Side-chain swaps in a nanobody against ZapA

The target is the bacterial cell division protein ZapA: MSEDGNQIKITIFGQEYSVKAPADPTYIKKIAEYVDSKMREVQAGFSSTQSSNRIAILSAMNITDELFNARKKGDSEEIDVEEKITSLIELIDDSV

The starting nanobody, numbered sequentially rather than by an antibody scheme, is: QVQLVESVGGLVQPGDSLRLSCAASGPTSLIRSMAWFRQVPGKEREFVSHIGRDGGPNYADSVEGRFTISRDSAKRTVYLQMNTLAPEDTAAYYCAAAARLFFSPGNPNGYDSWGQGTLVTVSS

In silico complex, binder last:
Amino acid sequence: MSEDGNQIKITIFGQEYSVKAPADPTYIKKIAEYVDSKMREVQAGFSSTQSSNRIAILSAMNITDELFNARKKGDSEEIDVEEKITSLIELIDDSV
Amino acid sequence: QVQLVESVGGLVQPGDSLRLSCAASGPTSLIRSMAWFRQVPGKEREFVSHIGRDGGPNYADSVEGRFTISRDSAKRTVYLQMNTLAPEDTAAYYCAAAARLFFSPGNPNGYDSWGQGTLVTVSS
Repeated sequence: MSEDGNQIKITIFGQEYSVKAPADPTYIKKIAEYVDSKMREVQAGFSSTQSSNRIAILSAMNITDELFNARKKGDSEEIDVEEKITSLIELIDDSV
Repeated sequence: QVQLVESVGGLVQPGDSLRLSCAASGPTSLIRSMAWFRQVPGKEREFVSHIGRDGGPNYADSVEGRFTISRDSAKRTVYLQMNTLAPEDTAAYYCAAAARLFFSPGNPNGYDSWGQGTLVTVSS
């Protein structure tokens, strides 16, 4: 496989990049589209004009907050499932 | 999709107080902050107040000292206590919610969900 066969062209915030990744090109483009949308949200959501570097940093911070919040939600769902399993076990034991 | 429903507003006299509430439903765990905006017909939407899930309140200069924003995090409800109301406070009041943490609270474009609005009229 040539290195050219692994290159994927993406556009983020009006700039084109060629990236190499051992992953599905469709998935890499999905990541790029998500980053692009987050950068445009930052641009629209602040009162003053920001440099593209600052927009990228703020976008990464918002994505990281989203990630940490998703991990917290996952933990809560695991707790709820365990409570339901425990309740079912108690019901079965009572039926003996 | 977070849904926001404001309480019924009202008609009051100058100097009166009024409390608005806004209840959020749906995937409320995504909410990072909530805010109140207001709009007079023919004018742009104006920031009133903002409160973060883990942060303190912010106010527009025109309402600071008279209005208080608070929340009941258990029910995902935000309140706006409006004291010393004046005719200039007459407007449609909108509740808003943001799913992102970092943005300018006074910019309407930072908010992902909006209520339908509730009318507050202070007689002149």

All structures and binding outcomes here are computed from modelled interfaces, not measured.

1. The nanobody's L101, in CDR3, lies against target D65 and hydrogen-bonds through its backbone to target N62. Its S104 bonds to the backbone of target G45 and S47 and rests on F46 and S47. What would you predict L101Y+S104N does to target engagement? Probably much weaker engagement, so the starting design remains the parent, the one on which the next swaps are made. The variant cannot be placed reliably on ZapA, and neither swap can be blamed alone.

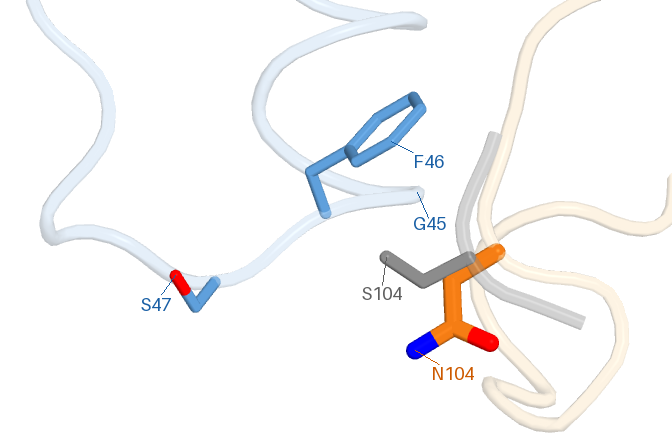
S104N beside target G45, F46 and S47, with the old side chain gray, the new one orange and target residues blue. These views use one predicted model apiece and draw its polar contacts as dashes; the text follows the consensus of the predictions, so the two can differ.

2. Binder S104 sits along target G45, F46 and S47, while D112, late in CDR3, has no lasting contact with ZapA. How is binding affected by S104E+D112R? Negatively, by prediction, and the parent stays. No dependable binding geometry emerges, so there are no contacts to tell us whether the trouble is one swap or the combination in this parent.

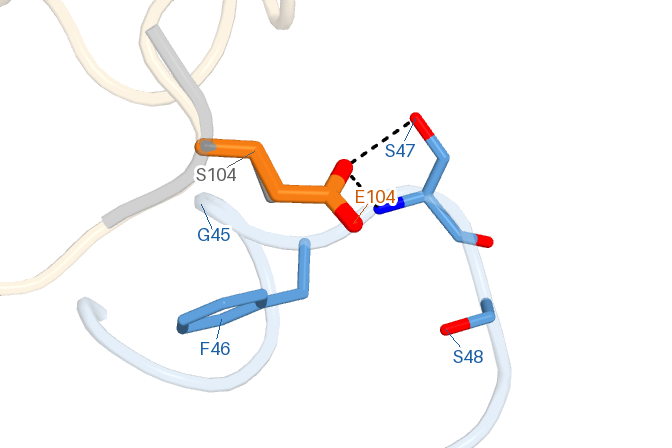
S104E near target G45, F46, S47 and S48.

3. Binder R100, in CDR3, leans on E41 in a target helix and bonds to its backbone, while binder D112 has no steady partner. Is binding worse or better with R100L+D112R? Better, as modelled, and this design becomes the parent. L100 nestles against target E41, V42 and N62, and R112 forms a salt bridge with E41, despite the like charge of target K38 nearby. Elsewhere, binder R53 is no longer close to target K72, and binder S104 loses its bond to target S47. Leucine plausibly suits the nonpolar surface around V42 while the new arginine answers the charge of E41, though this step does not separate the two.

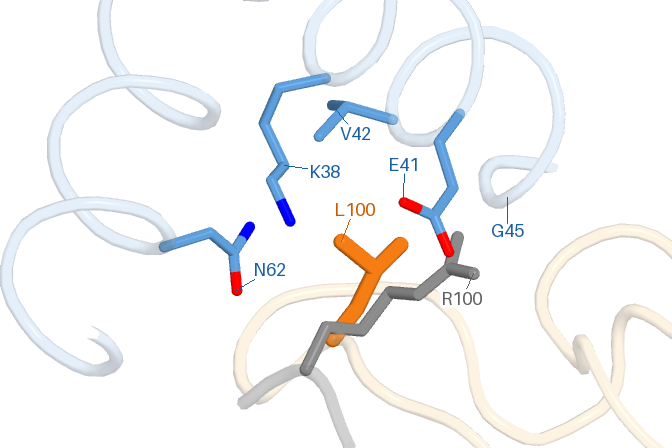
R100L among target K38, E41, V42, G45 and N62.

4. Binder L101 meets target N62 and D65, and binder S104 pairs backbone to backbone with target G45 while touching F46. What is the likely consequence of L101R+S104K for engagement? It is predicted to weaken, and both swaps are dropped. The new residues keep those contacts, and binder R32 even gains one with target E66, so the contacts do not explain the loss. Notice that an arginine placed beside target D65 does not automatically make a salt bridge.

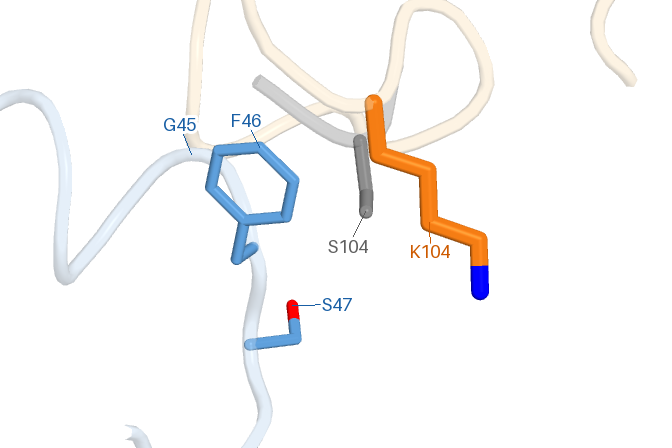
S104K beside target G45, F46 and S47.

5. In CDR3, binder A99 only grazes target E41, while binder N107 bonds to the backbone of target A44 and F46 and covers G45. How does binding respond to A99E+N107V? Positively, in the prediction, and both swaps are carried forward. E99 makes no steady contact, and V107 trades the hydrogen bonds for a close fit over target G45, F46 and S47. A compact nonpolar group may be cheaper to bury here than an amide, though an indirect contribution from E99 cannot be excluded.

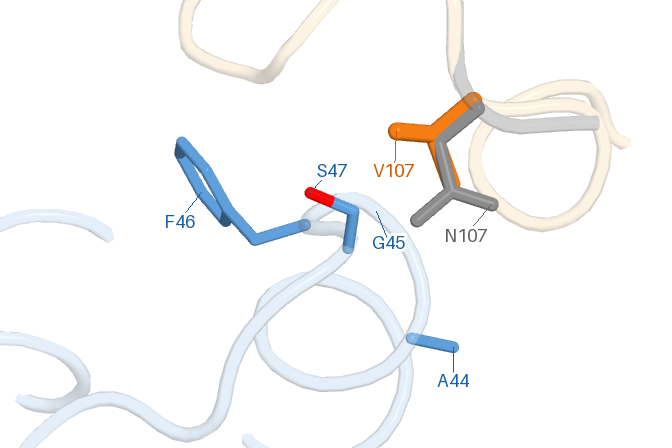
N107V with target A44, G45, F46 and S47.

6. Binder R53, in CDR2, began with a hydrogen bond to target N69 but now merely brushes it. Is binding worse or better with R53Q? Neither; predicted binding is about the same, and the parent is kept. Q53 has no consistent contact, which suggests that this position contributes little in the current parent.

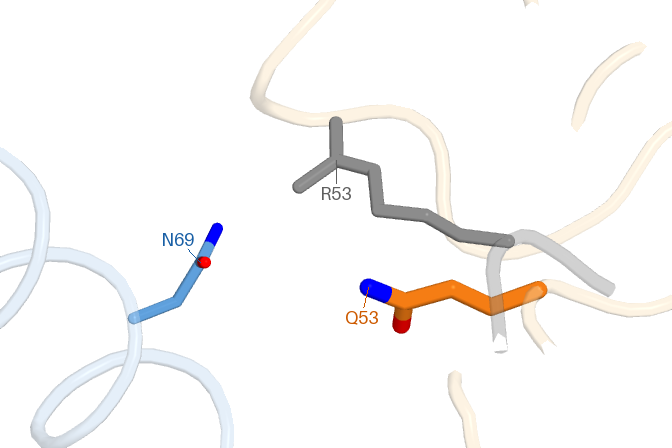
R53Q near target N69.

7. In the middle of CDR3, binder F102 presses against target M61 and N62, with a backbone bond to N62, and binder F103 lies on target G45. What do you expect F102Y+F103M to do to engagement? Weaker engagement is predicted, so the parent stands. M103 still meets G45, but Y102 touches target L58 and M61 and lets go of N62. Binder E99 and L101 pick up contacts with N62 as L100 loses its own, and binder S29, in CDR1, loses its backbone bond to target N69. The added hydroxyl may reseat the loop, although the methionine could share the responsibility.

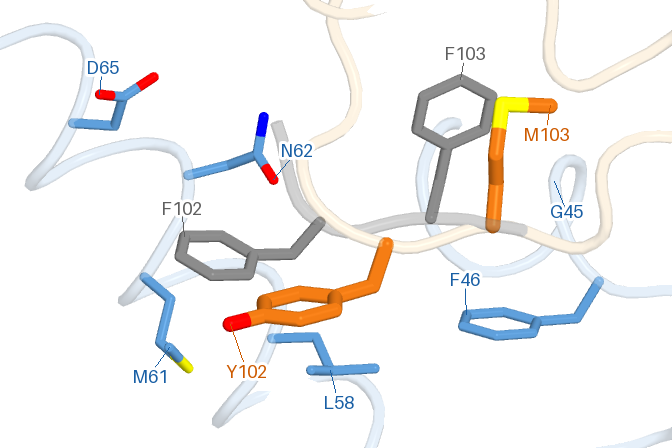
F102Y+F103M with target G45, F46, L58, M61, N62 and D65.

8. Binder V107 covers target G45, F46 and S47, and binder N109 rests on target A44. How is binding affected by V107I+N109S? Negatively, as computed, and neither swap is kept. I107 touches the same residues, while S109 stays on A44 and adds a hydrogen bond to its backbone. The contacts offer no clear cause, and an extra hydrogen bond is evidently no guarantee of improvement.

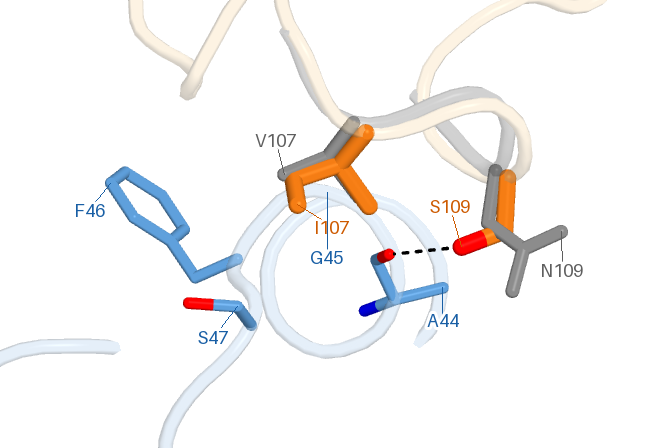
V107I+N109S beside target A44, G45, F46 and S47.

9. Binder G110, in CDR3, skims target A44 and G45. Is binding worse or better with G110A? Worse, by prediction, so glycine stays. A110 settles against target G45, but binder F103 loses its contact with that residue. The added methyl group may compete with the phenylalanine for room, or the loop may need glycine's backbone freedom.

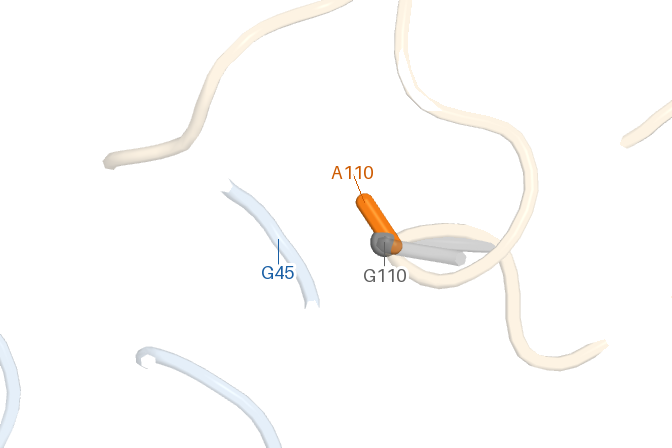
G110A next to target G45.

10. Binder R32, in CDR1, forms a salt bridge with target D65, and binder S104 lies along target G45 and F46. Can you predict the consequence of R32K+S104V for engagement? Probably far weaker engagement, and the parent is unchanged. K32 keeps the salt bridge and V104 keeps serine's contacts, but binder S29 loses its bond to target N69. That hardly explains so large a drop. Lysine's shorter reach or valine's branching beside a bonded backbone might matter.

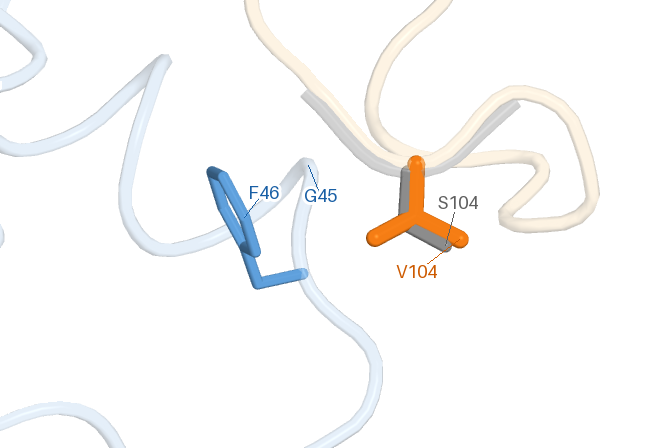
S104V beside target G45 and F46.

11. Binder L100 fits against target E41, V42 and N62. How is binding affected by L100R, which restores the starting residue? Very negatively, in the prediction, and leucine is retained. The variant has no trustworthy placement on the target. This single swap shows that leucine matters in this parent, perhaps because arginine brings a long, charged chain to nonpolar V42, with target K38 and binder R112 already supplying positive charge in the area.

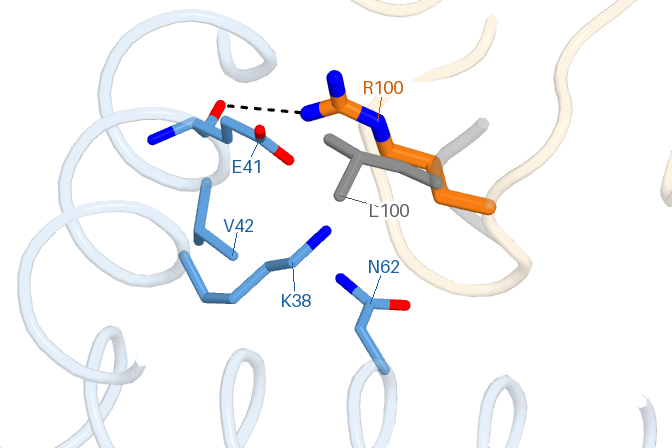
L100R among target K38, E41, V42 and N62.

12. Binder F103 lies against target G45. Is binding worse or better with F103I? Much worse, as modelled, and the swap is discarded. I103 makes only glancing contact with target G45 and F46, and the nanobody shifts on ZapA. Glycine leaves the target's backbone exposed, and a broad, flat ring probably covers it in a way that a shorter, branched chain cannot.

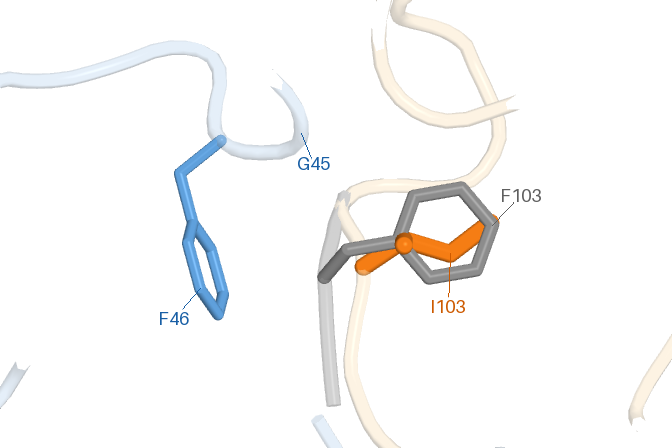
F103I near target G45 and F46, with the parent superimposed on the variant's pose.

13. Return to binder L100 and its target neighbours E41, V42 and N62. What would L100H mean for engagement? Far weaker engagement is predicted, so the parent stays. H100 holds on to N62 but loses E41 and V42. A rigid, polar ring seems a poor substitute for leucine's branched hydrocarbon on this surface.

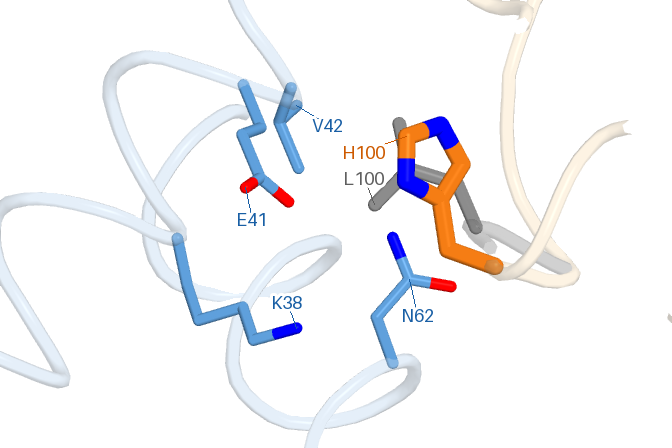
L100H among target K38, E41, V42 and N62.

14. With binder L100 still against target E41, V42 and N62, how does binding respond to L100Y? Very negatively, as computed, and leucine again remains. The modelled complex is too uncertain to read contacts from. Taken with arginine and histidine, tyrosine suggests that the site prefers a modest aliphatic side chain to a larger or more polar one.

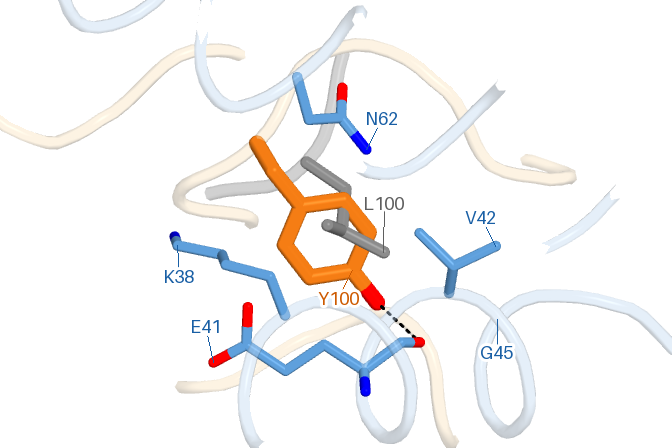
L100Y among target K38, E41, V42, G45 and N62.

15. Binder R32 pairs with the charge of target D65, while binder L101 leans on D65 and bonds through its backbone to target N62. Is binding worse or better with R32A+L101A? Worse, by prediction, and the pair is set aside. A101 keeps leucine's contacts, but A32 scarcely reaches D65, and binder S29 loses its bond to target N69. Binder R53 takes over the salt bridge to D65, which may cushion the removal of the larger side chains.

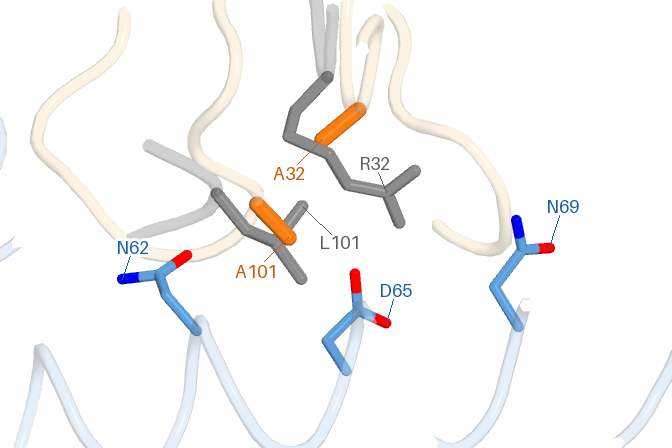
R32A+L101A with target N62, D65 and N69.

16. Binder L100 touches target E41, V42 and N62, and binder R112 bridges to E41 near target K38. What do you predict for engagement when L100R+R112D restores both starting residues? Probably much weaker engagement, so the parent holds. R100 regains its original contacts with E41, D112 finds no partner, and binder F103 comes off target G45. Binder R32 gains contacts with target D65 and N69, apparently too little to compensate. Unlike step 11, this variant has a defined placement, hinting that arginines at both 100 and 112 interfere with each other, but R100 fares badly with either companion.

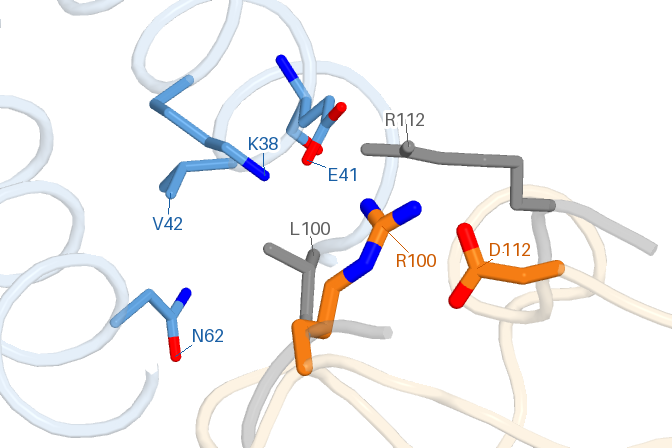
L100R+R112D with target K38, E41, V42 and N62.

17. Binder V107 spans target G45, F46 and S47. How is binding affected by V107Y? Negatively, in the prediction, and valine is kept. Y107 touches only S47. The large ring probably cannot tuck in where the target's helix turns into a loop.

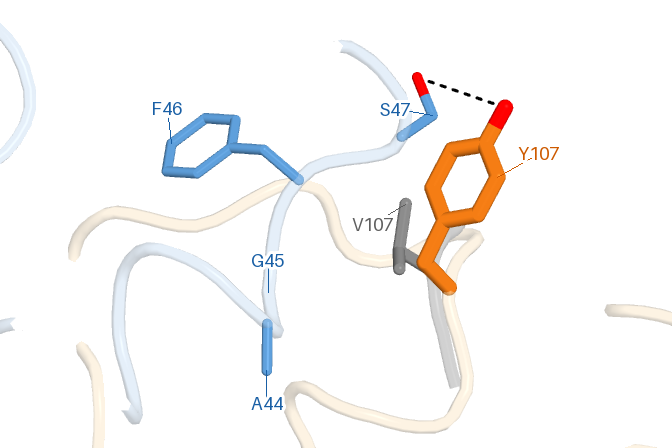
V107Y beside target A44, G45, F46 and S47.

18. Binder F102 sits on target M61 and N62, and binder S104 follows target G45 and F46. Is binding worse or better with F102K+S104D? Far worse, as modelled, and neither swap survives. No convincing arrangement of the complex is found. Replacing an aromatic ring with a charge beside nonpolar M61 is a plausible cause, but the aspartate's share is unknown.

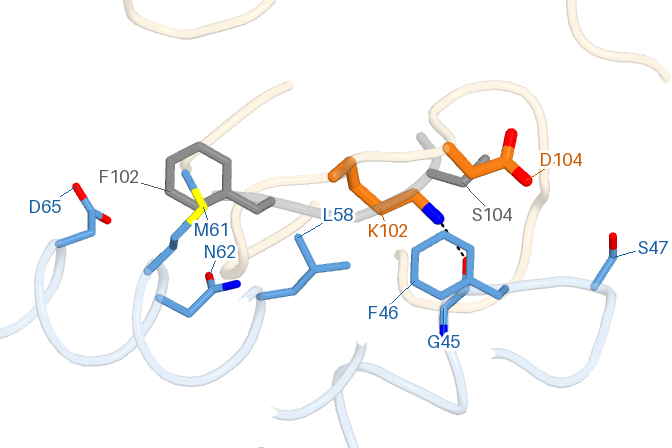
F102K+S104D with target G45, F46, S47, M61 and N62.

19. Binder S104 bonds backbone to backbone with target G45 and touches F46. What is the consequence of S104E alone for engagement? Stronger engagement is predicted, and this design becomes the parent. E104 keeps those contacts and adds hydrogen bonds to both the backbone and the side chain of target S47. Glutamate seems to have the reach and the acceptor atoms to suit that serine. The same swap was part of the losing pair in step 2, where arginines occupied both 100 and 112, so its value probably depends on the rest of the loop.

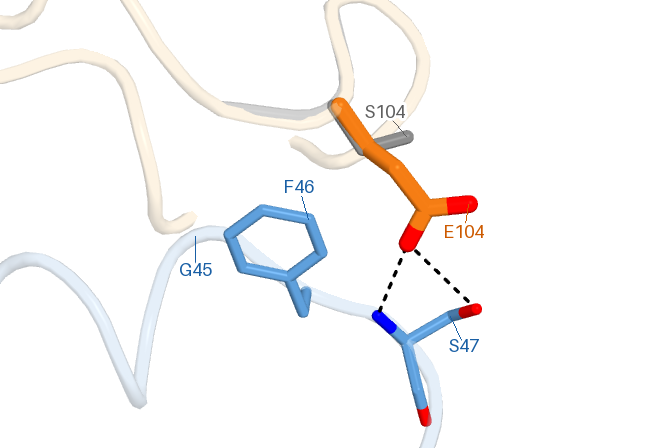
S104E beside target G45, F46 and S47.

The best design overall carries A99E+R100L+S104E+N107V+D112R. It is predicted to bind far better than the starting nanobody, and its interface is modelled with confidence. Its sequence is: QVQLVESVGGLVQPGDSLRLSCAASGPTSLIRSMAWFRQVPGKEREFVSHIGRDGGPNYADSVEGRFTISRDSAKRTVYLQMNTLAPEDTAAYYCAAAELLFFEPGVPNGYRSWGQGTLVTVSS

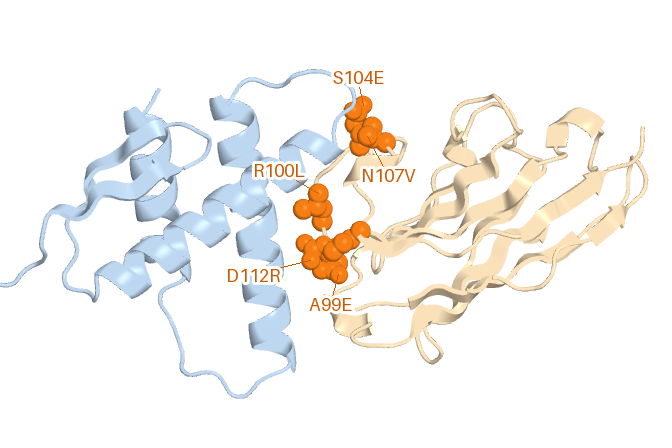
The whole final complex, with ZapA pale blue, the nanobody pale orange and the side chains that differ from the start shown as orange spheres.

So what does ZapA want from a binder? The predictions favour an interface carried mainly by CDR3, with a nonpolar centre. Binder position 100 prefers leucine against target E41, V42 and N62, and position 103 prefers phenylalanine to isoleucine over target G45; both lessons rest on single swaps. Binder L101 and F102 cover target D65 and M61 and bond through their backbones to N62. They look worth keeping, though they were changed only in pairs.

Along target A44 to S47, the predictions favour glutamate at binder position 104 to bond with S47, a compact valine at 107 and glycine at 110, with binder N109 resting on A44. Around this centre, binder R112 and R32 form salt bridges with target E41 and D65 respectively, and binder S29 meets target N69 and K73. Binder position 53 tolerates glutamine, and binder E99 has no demonstrated role of its own.

The predictions argue against arginine or the polar rings of histidine and tyrosine at binder position 100, a bulky ring at 107 and even an added methyl group at 110. Less directly, they discourage extra polarity at 102. They also favour retesting a swap from a losing pair in a different setting before giving up on it.